The target is NrdH-redoxin from Gracilibacillus.

Target sequence: MRKQHVIVYISDDCEACDHLVEFLRNHKVNFTLKNTSEDKVFLKELQQKNIYVTPAVLIGDSHKILGFDKEKLRRILGF

Starting binder: SEKELVRLFREAGVFKDVAKEHAKAAIRAQREGSPESIKELSLIALNLSELASAMEDKDSKQYKALRKIVRRLDKILEKLNQ

Folding the sequences together gives this model.
Amino acid sequence: MRKQHVIVYISDDCEACDHLVEFLRNHKVNFTLKNTSEDKVFLKELQQKNIYVTPAVLIGDSHKILGFDKEKLRRILGF
Amino acid sequence: SEKELVRLFREAGVFKDVAKEHAKAAIRAQREGSPESIKELSLIALNLSELASAMEDKDSKQYKALRKIVRRLDKILEKLNQ
């Protein structure tokens, strides 16, 4: 199971996105940031996975977290 | 209408371009009633409901806005699935 491959999808004008990114940085999580407002291909990537909201966090190939969900993030990422 | 739906999505915190896309998805589902269009609208509603469920402050303007658009989408879906 990959524990370090974290992809975060955000959009502009998104307070929850800002809080999510800050939370992950404070816990020193390495992640790839994809802004759906800057490139619509990222929105298509999400929709192919049946995700229609931001922020969204993909961890490995198996975990999809919708919104800024601290409890799921702590559980899955181990802090 | 499409404009009213856009307003409801935007009040719920959905980015403007995405709010327009989701409003158009709702209009398509109502007009066409195809399984694919209904599935897409169902997923939008479920995703928004999940966001609302994850919120800590259930008295906030954002929570109330999320519940409002989810209720509207659920009503549309209820009619389409009869």

Nothing here has been measured: every structure and every effect on binding is a computed prediction.

## Candidate 1

The binder's leucine 43 goes to methionine and its leucine 51 to lysine. The predicted verdict is strongly destabilizing for binding, and the starting design remains the reference, the best so far. Leu43 had packed against target Asn50 and Tyr52, and Leu51 against target Val53 and Leu66. The candidate finds no reliable pose, perhaps because a charged lysine suits that hydrophobic pair poorly.

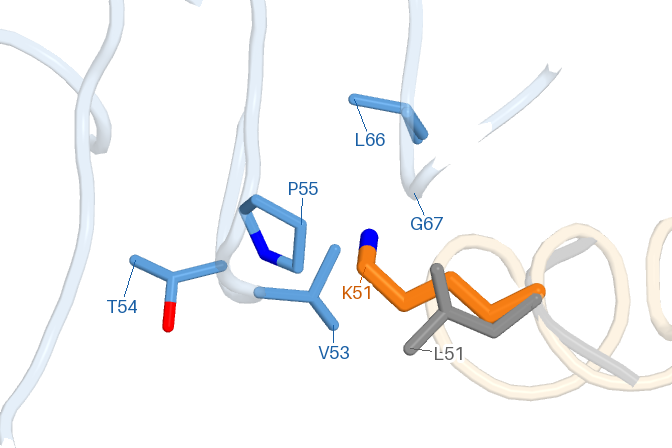
Leucine 51 (gray) to lysine (orange), overlaid on the reference pose near target Val53 and Leu66 (blue). Throughout, dashed lines are the polar contacts of just the one model drawn; some don't hold up in repeat predictions, and the text doesn't count them.

## Candidate 2

Should asparagine 47 become glutamine, recognition of the target is predicted to deteriorate. The longer amide keeps the hydrogen bond to target Tyr52's backbone, adds one to target Asn50's backbone, and still packs on target Tyr52, Val53 and Leu66. These contacts do not explain the decline.

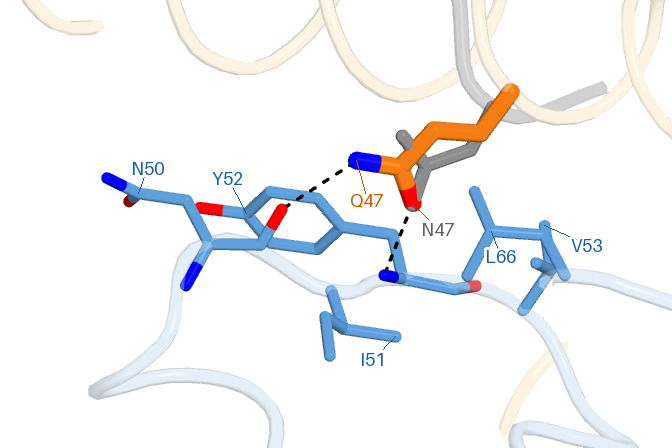
Asparagine 47 to glutamine, with target Asn50, Tyr52 and Val53.

## Candidate 3

With leucine 43 to aspartate, asparagine 47 to glutamine and glutamine 62 to glutamate, modelled binding suffers badly. No dependable pose emerges. Binder Gln62 had no lasting target contact, and Gln47 alone allowed docking, so suspicion falls on the short, charged aspartate replacing leucine against target Tyr52.

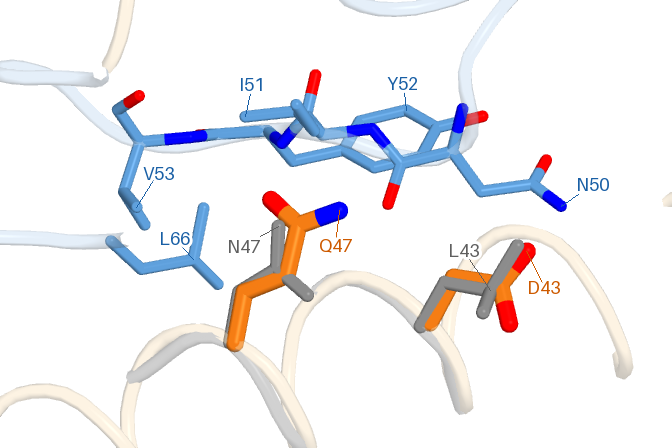
Asparagine 47 to glutamine and leucine 43 to aspartate, overlaid on the reference pose near target Tyr52.

## Candidate 4

The substitutions are isoleucine 44 to lysine and leucine 48 to isoleucine, and the computed verdict is strongly destabilizing. The original side chains rested on target Tyr52 and Val53, respectively. The candidate cannot be placed with confidence; added charge or altered branching could be responsible.

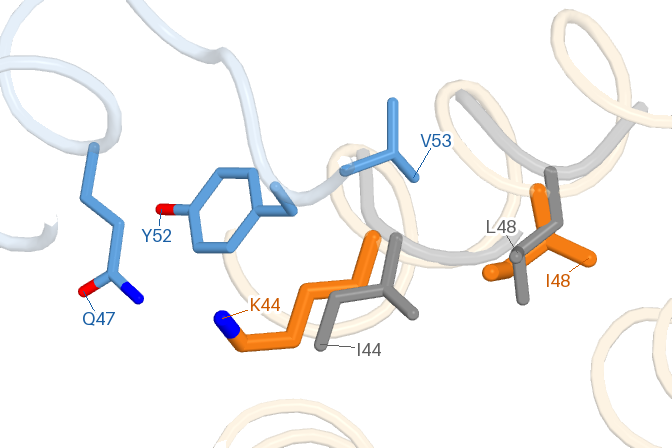
Isoleucine 44 to lysine and leucine 48 to isoleucine, overlaid on the reference pose near target Tyr52 and Val53.

## Candidate 5

Should phenylalanine 15 become alanine and valine 18 isoleucine, recognition is expected to improve. Phe15, in a binder loop, lay against target Ser11, Asp12 and Ser37, whereas alanine only grazes this polar patch. Ile18 keeps valine's contact with target Leu43 and also reaches target Thr54. Binder Asn47 gains a hydrogen bond to target Asn50's backbone, though it and binder Leu48 stop packing on target Val53. Both substitutions enter the reference.

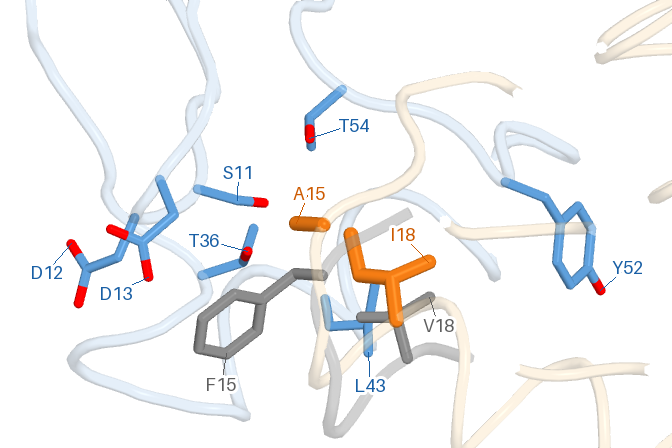
Phenylalanine 15 to alanine and valine 18 to isoleucine, with target Ser11, Asp12, Leu43 and Thr54.

## Candidate 6

As for alanine 15 to proline with leucine 48 to phenylalanine, predicted binding suffers severely. Both original residues only brushed the target, yet no credible pose remains. Proline may distort the binder's loop, or the ring may crowd target Val53.

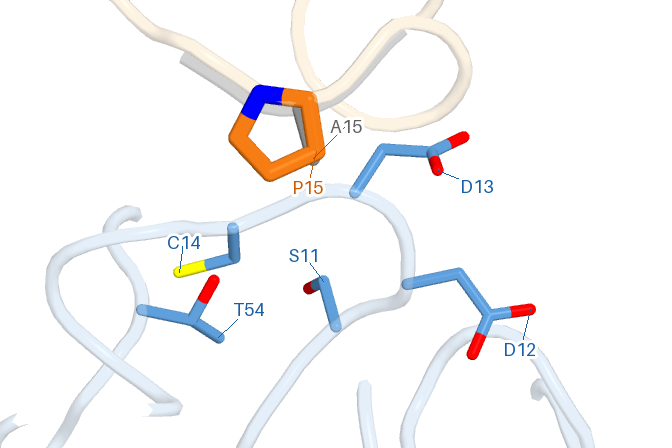
Alanine 15 to proline, overlaid on the reference pose near target Ser11 and Asp12.

## Candidate 7

This candidate takes alanine 15 to glutamate, leucine 48 to tyrosine and leucine 51 to alanine. The modelled verdict is strongly destabilizing. The binder docks differently, with Glu15 against target Leu43 and Tyr48 against target Tyr52. Ala51 scarcely reaches target Leu66, so the loss of leucine's hydrophobic anchoring may contribute.

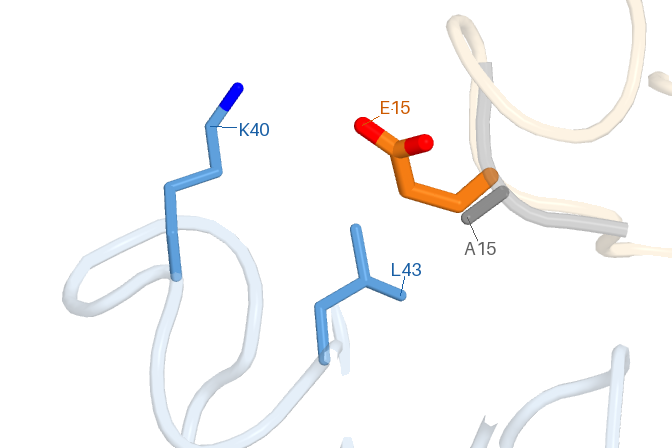
Alanine 15 to glutamate near target Lys40 and Leu43, with the old binder overlaid on the new pose.

## Candidate 8

Should leucine 43 become phenylalanine and glutamate 50 aspartate, predicted recognition continues essentially unaltered, and the reference stands. Phe43 covers target Asn50 and Tyr52 as leucine did. Asp50 loses glutamate's salt bridge to target Lys72 and most of its contact with target Leu66, which suggests these are dispensable.

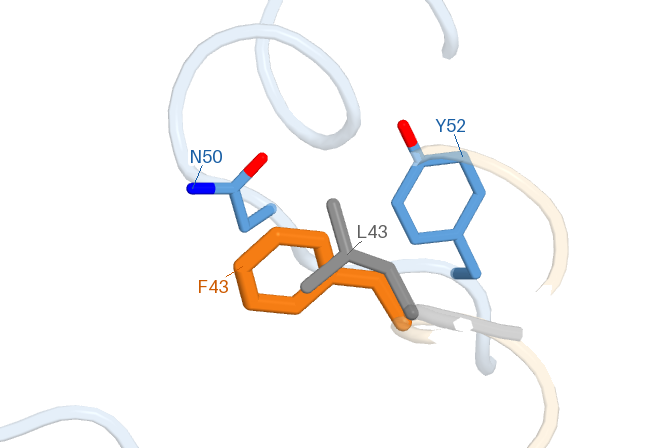
Leucine 43 to phenylalanine, with target Asn50 and Tyr52.

## Candidate 9

With aspartate 17 to asparagine, glutamate 40 to valine and asparagine 47 to glutamine, computed binding improves. Asn17, whose amide can donate as well as accept, hydrogen-bonds to target Ser11 and Thr36 instead of Ser37. Val40 offers target Tyr52 a nonpolar neighbor in place of a charged one. Gln47 keeps both backbone hydrogen bonds and shifts its packing from target Ile51 and Tyr52 to Val53.

All three enter the reference. Since glutamine 47 was unfavorable alone in the starting design, either context matters or its companions outweigh it.

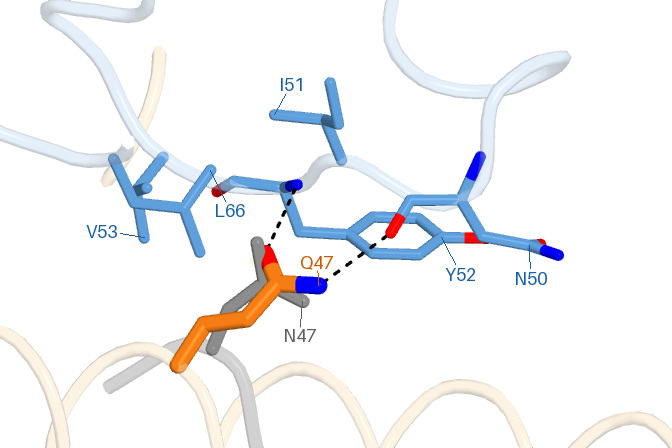
Asparagine 47 to glutamine, with target Asn50, Tyr52, Val53 and Leu66.

## Candidate 10

Here alanine 15 and valine 40 each go to isoleucine, and the predicted verdict is strongly destabilizing. Ile40 still meets target Tyr52, and Ile15 now presses on target Ser11. However, binder Asn17 loses both hydrogen bonds and binder Ile18 leaves target Thr54. The added bulk may displace this part of the binder.

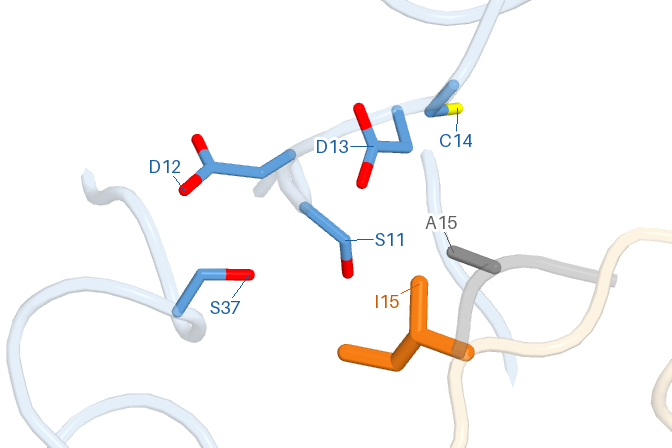
Alanine 15 to isoleucine, with target Ser11, Asp12 and Asp13.

## Candidate 11

Should leucine 51 become threonine, recognition is expected to deteriorate. Leucine packed on target Val53 and Leu66, while the shorter, more polar threonine holds no lasting contact. This lone substitution is direct evidence that the patch favors a long hydrophobic side chain.

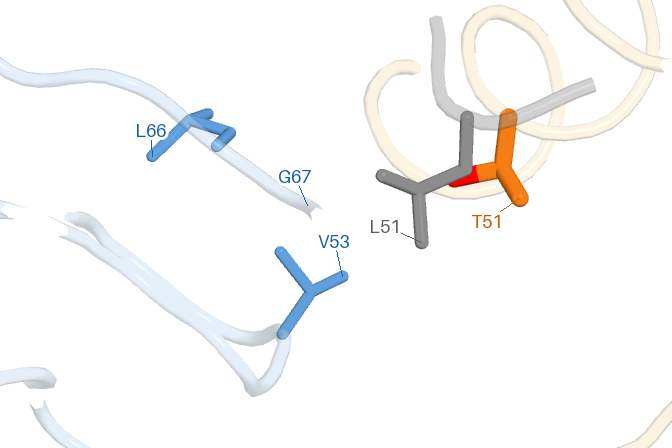
Leucine 51 to threonine, with target Val53 and Leu66.

## Candidate 12

On the matter of lysine 79 to arginine, modelled binding is about the same. Both side chains are positive and neither engages the target consistently. The reference keeps lysine.

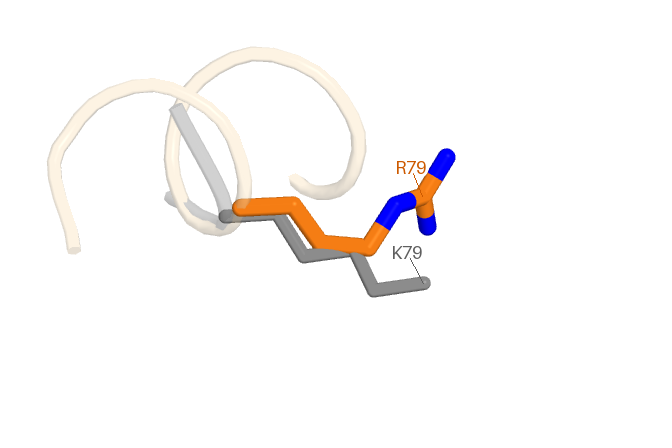
Lysine 79 to arginine, with no target residue close enough to draw.

## Candidate 13

The substitutions are aspartate for asparagine 17, lysine for leucine 43 and leucine for glutamate 50. The computed verdict is destabilizing. Asp17 keeps the hydrogen bond to target Thr36 but trades Ser11 for Ser37. Lys43 preserves leucine's packing and adds a hydrogen bond to target Asn50, while Leu50 loses glutamate's faint touch on target Leu66. No single cause can be separated.

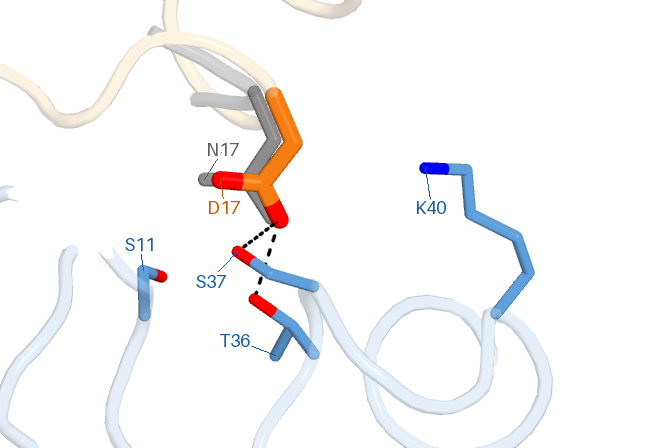
Asparagine 17 to aspartate, with target Ser11, Thr36 and Ser37.

## Candidate 14

Should alanine 15 become lysine and glutamate 50 aspartate, predicted recognition deteriorates sharply. Lys15 makes a salt bridge with target Asp13 and a hydrogen bond to target Asp12's backbone, but binder Asn17 again loses both its bonds. Asp50 makes no steady contact and seemed tolerable in candidate 8, so lysine is the likelier cause, despite its complementary charge.

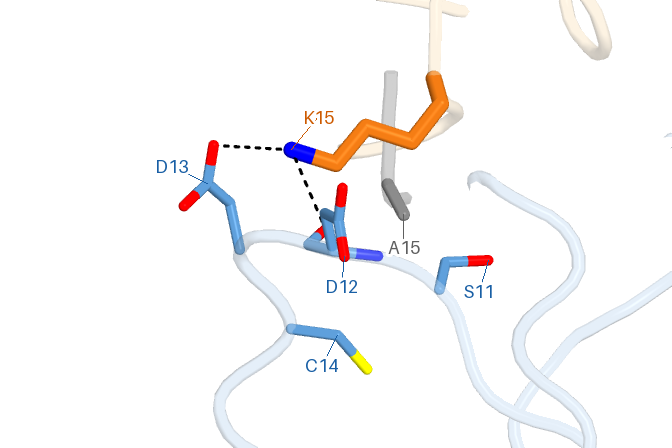
Alanine 15 to lysine, with target Ser11, Asp12 and Asp13.

## Candidate 15

As for alanine 54 to isoleucine, modelled binding improves. Alanine hardly reached target Asp69, whereas isoleucine packs against both Gly67 and Asp69 of that loop. Glycine has no side chain, which probably leaves room for the larger residue. Binder Glu56 also gains a salt bridge to target Lys70. Ile54 joins the reference.

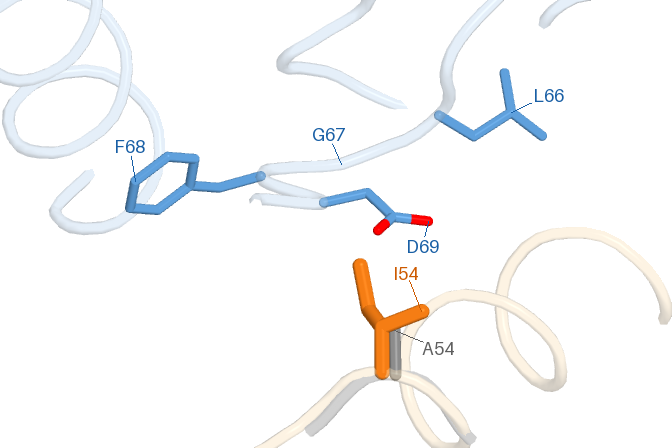
Alanine 54 to isoleucine, with target Gly67, Phe68 and Asp69.

## Candidate 16

This candidate takes leucine 48 to alanine, glutamate 50 to proline and leucine 51 to valine. The predicted verdict is strongly destabilizing. Positions 48 and 50 lose their light contacts, and Val51 gives up target Val53 and Leu66, merely skimming target Gly67. Shortening this anchor probably hurts, and proline may also disrupt the binder's helix.

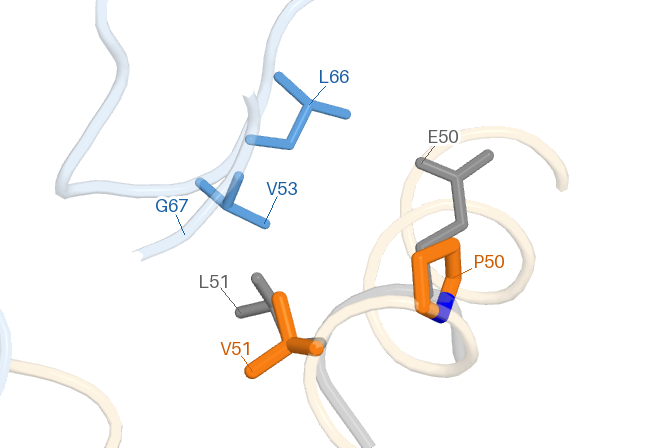
Leucine 51 to valine and glutamate 50 to proline, with target Val53, Leu66 and Gly67.

## Candidate 17

Should asparagine 17 become aspartate, lysine 39 arginine and glutamine 47 alanine, recognition is expected to deteriorate greatly. Asp17 again swaps target Ser11 for Ser37, and Arg39 gains a hydrogen bond to target Asn50. Alanine cannot supply Gln47's bonds to the target backbone, a plausible major cost. Binder Ile18, Leu51 and Ile54 also lose packing.

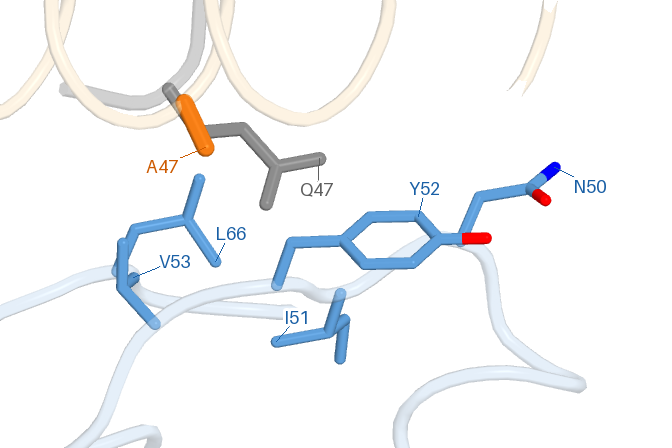
Glutamine 47 to alanine, with target Asn50, Tyr52, Val53 and Leu66.

## Candidate 18

With glutamate 21 to lysine and valine 40 to leucine, computed binding suffers. Lys21 still packs on target Leu43 but lacks glutamate's hydrogen bond to target Gln47. Leu40 stays against target Tyr52, while binder Asn17 loses both hydrogen bonds. Either substitution could be responsible.

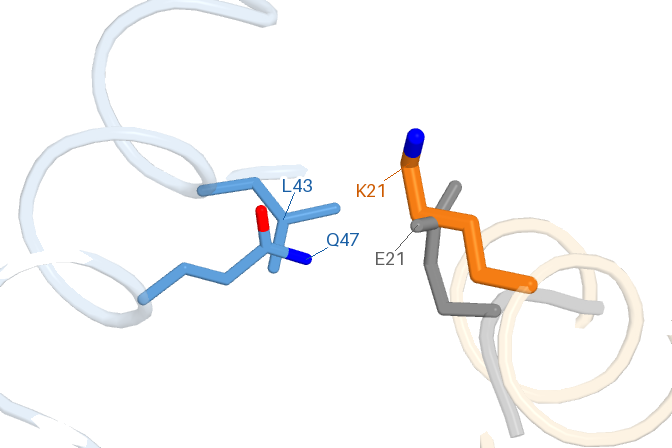
Glutamate 21 to lysine, with target Leu43 and Gln47.

## What this target favors

The best design is candidate 15, predicted to bind far better than the start, with a confidently modelled interface. It carries Ala15, Asn17, Ile18, Val40, Gln47 and Ile54.

Final binder: SEKELVRLFREAGVAKNIAKEHAKAAIRAQREGSPESIKVLSLIALQLSELASIMEDKDSKQYKALRKIVRRLDKILEKLNQ

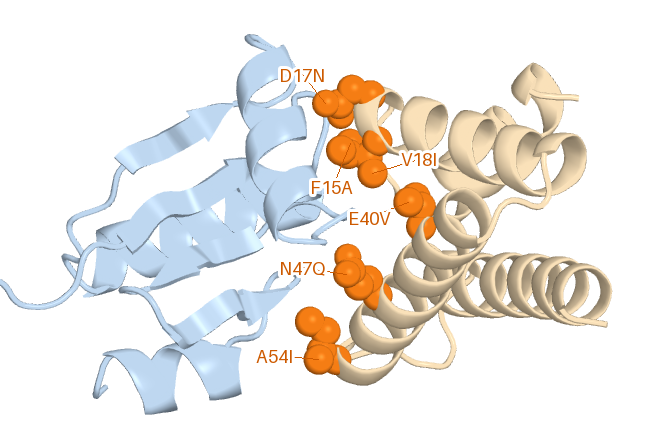
The final complex, with the target pale blue, the binder pale orange and side chains that differ from the start as orange spheres.

The predictions favor nonpolar side chains at binder positions 40, 43 and 44 around target Tyr52, with phenylalanine apparently tolerated at 43. They favor an amide at binder 47 to bond with the backbone of target Asn50 and Tyr52, the latter also held by binder His22. The clearest evidence, from single substitutions, supports binder Leu51 on target Val53 and Leu66, and binder Ile54 against target Gly67 and Asp69.

Toward the edges, the favored design keeps binder position 15 small, with Asn17 bonding to target Ser11 and Thr36, and Ile18 on target Thr54. Binder Glu21 and Glu56 pair with target Gln47 and Lys70, respectively.

The predictions argue against shortening binder Leu51. More tentatively, because these substitutions came in groups, they disfavor bulk at binder 15, charge at 43, 44 or 51, alanine at 47, proline at 15 or 50, and new contacts that cost Asn17 its hydrogen bonds.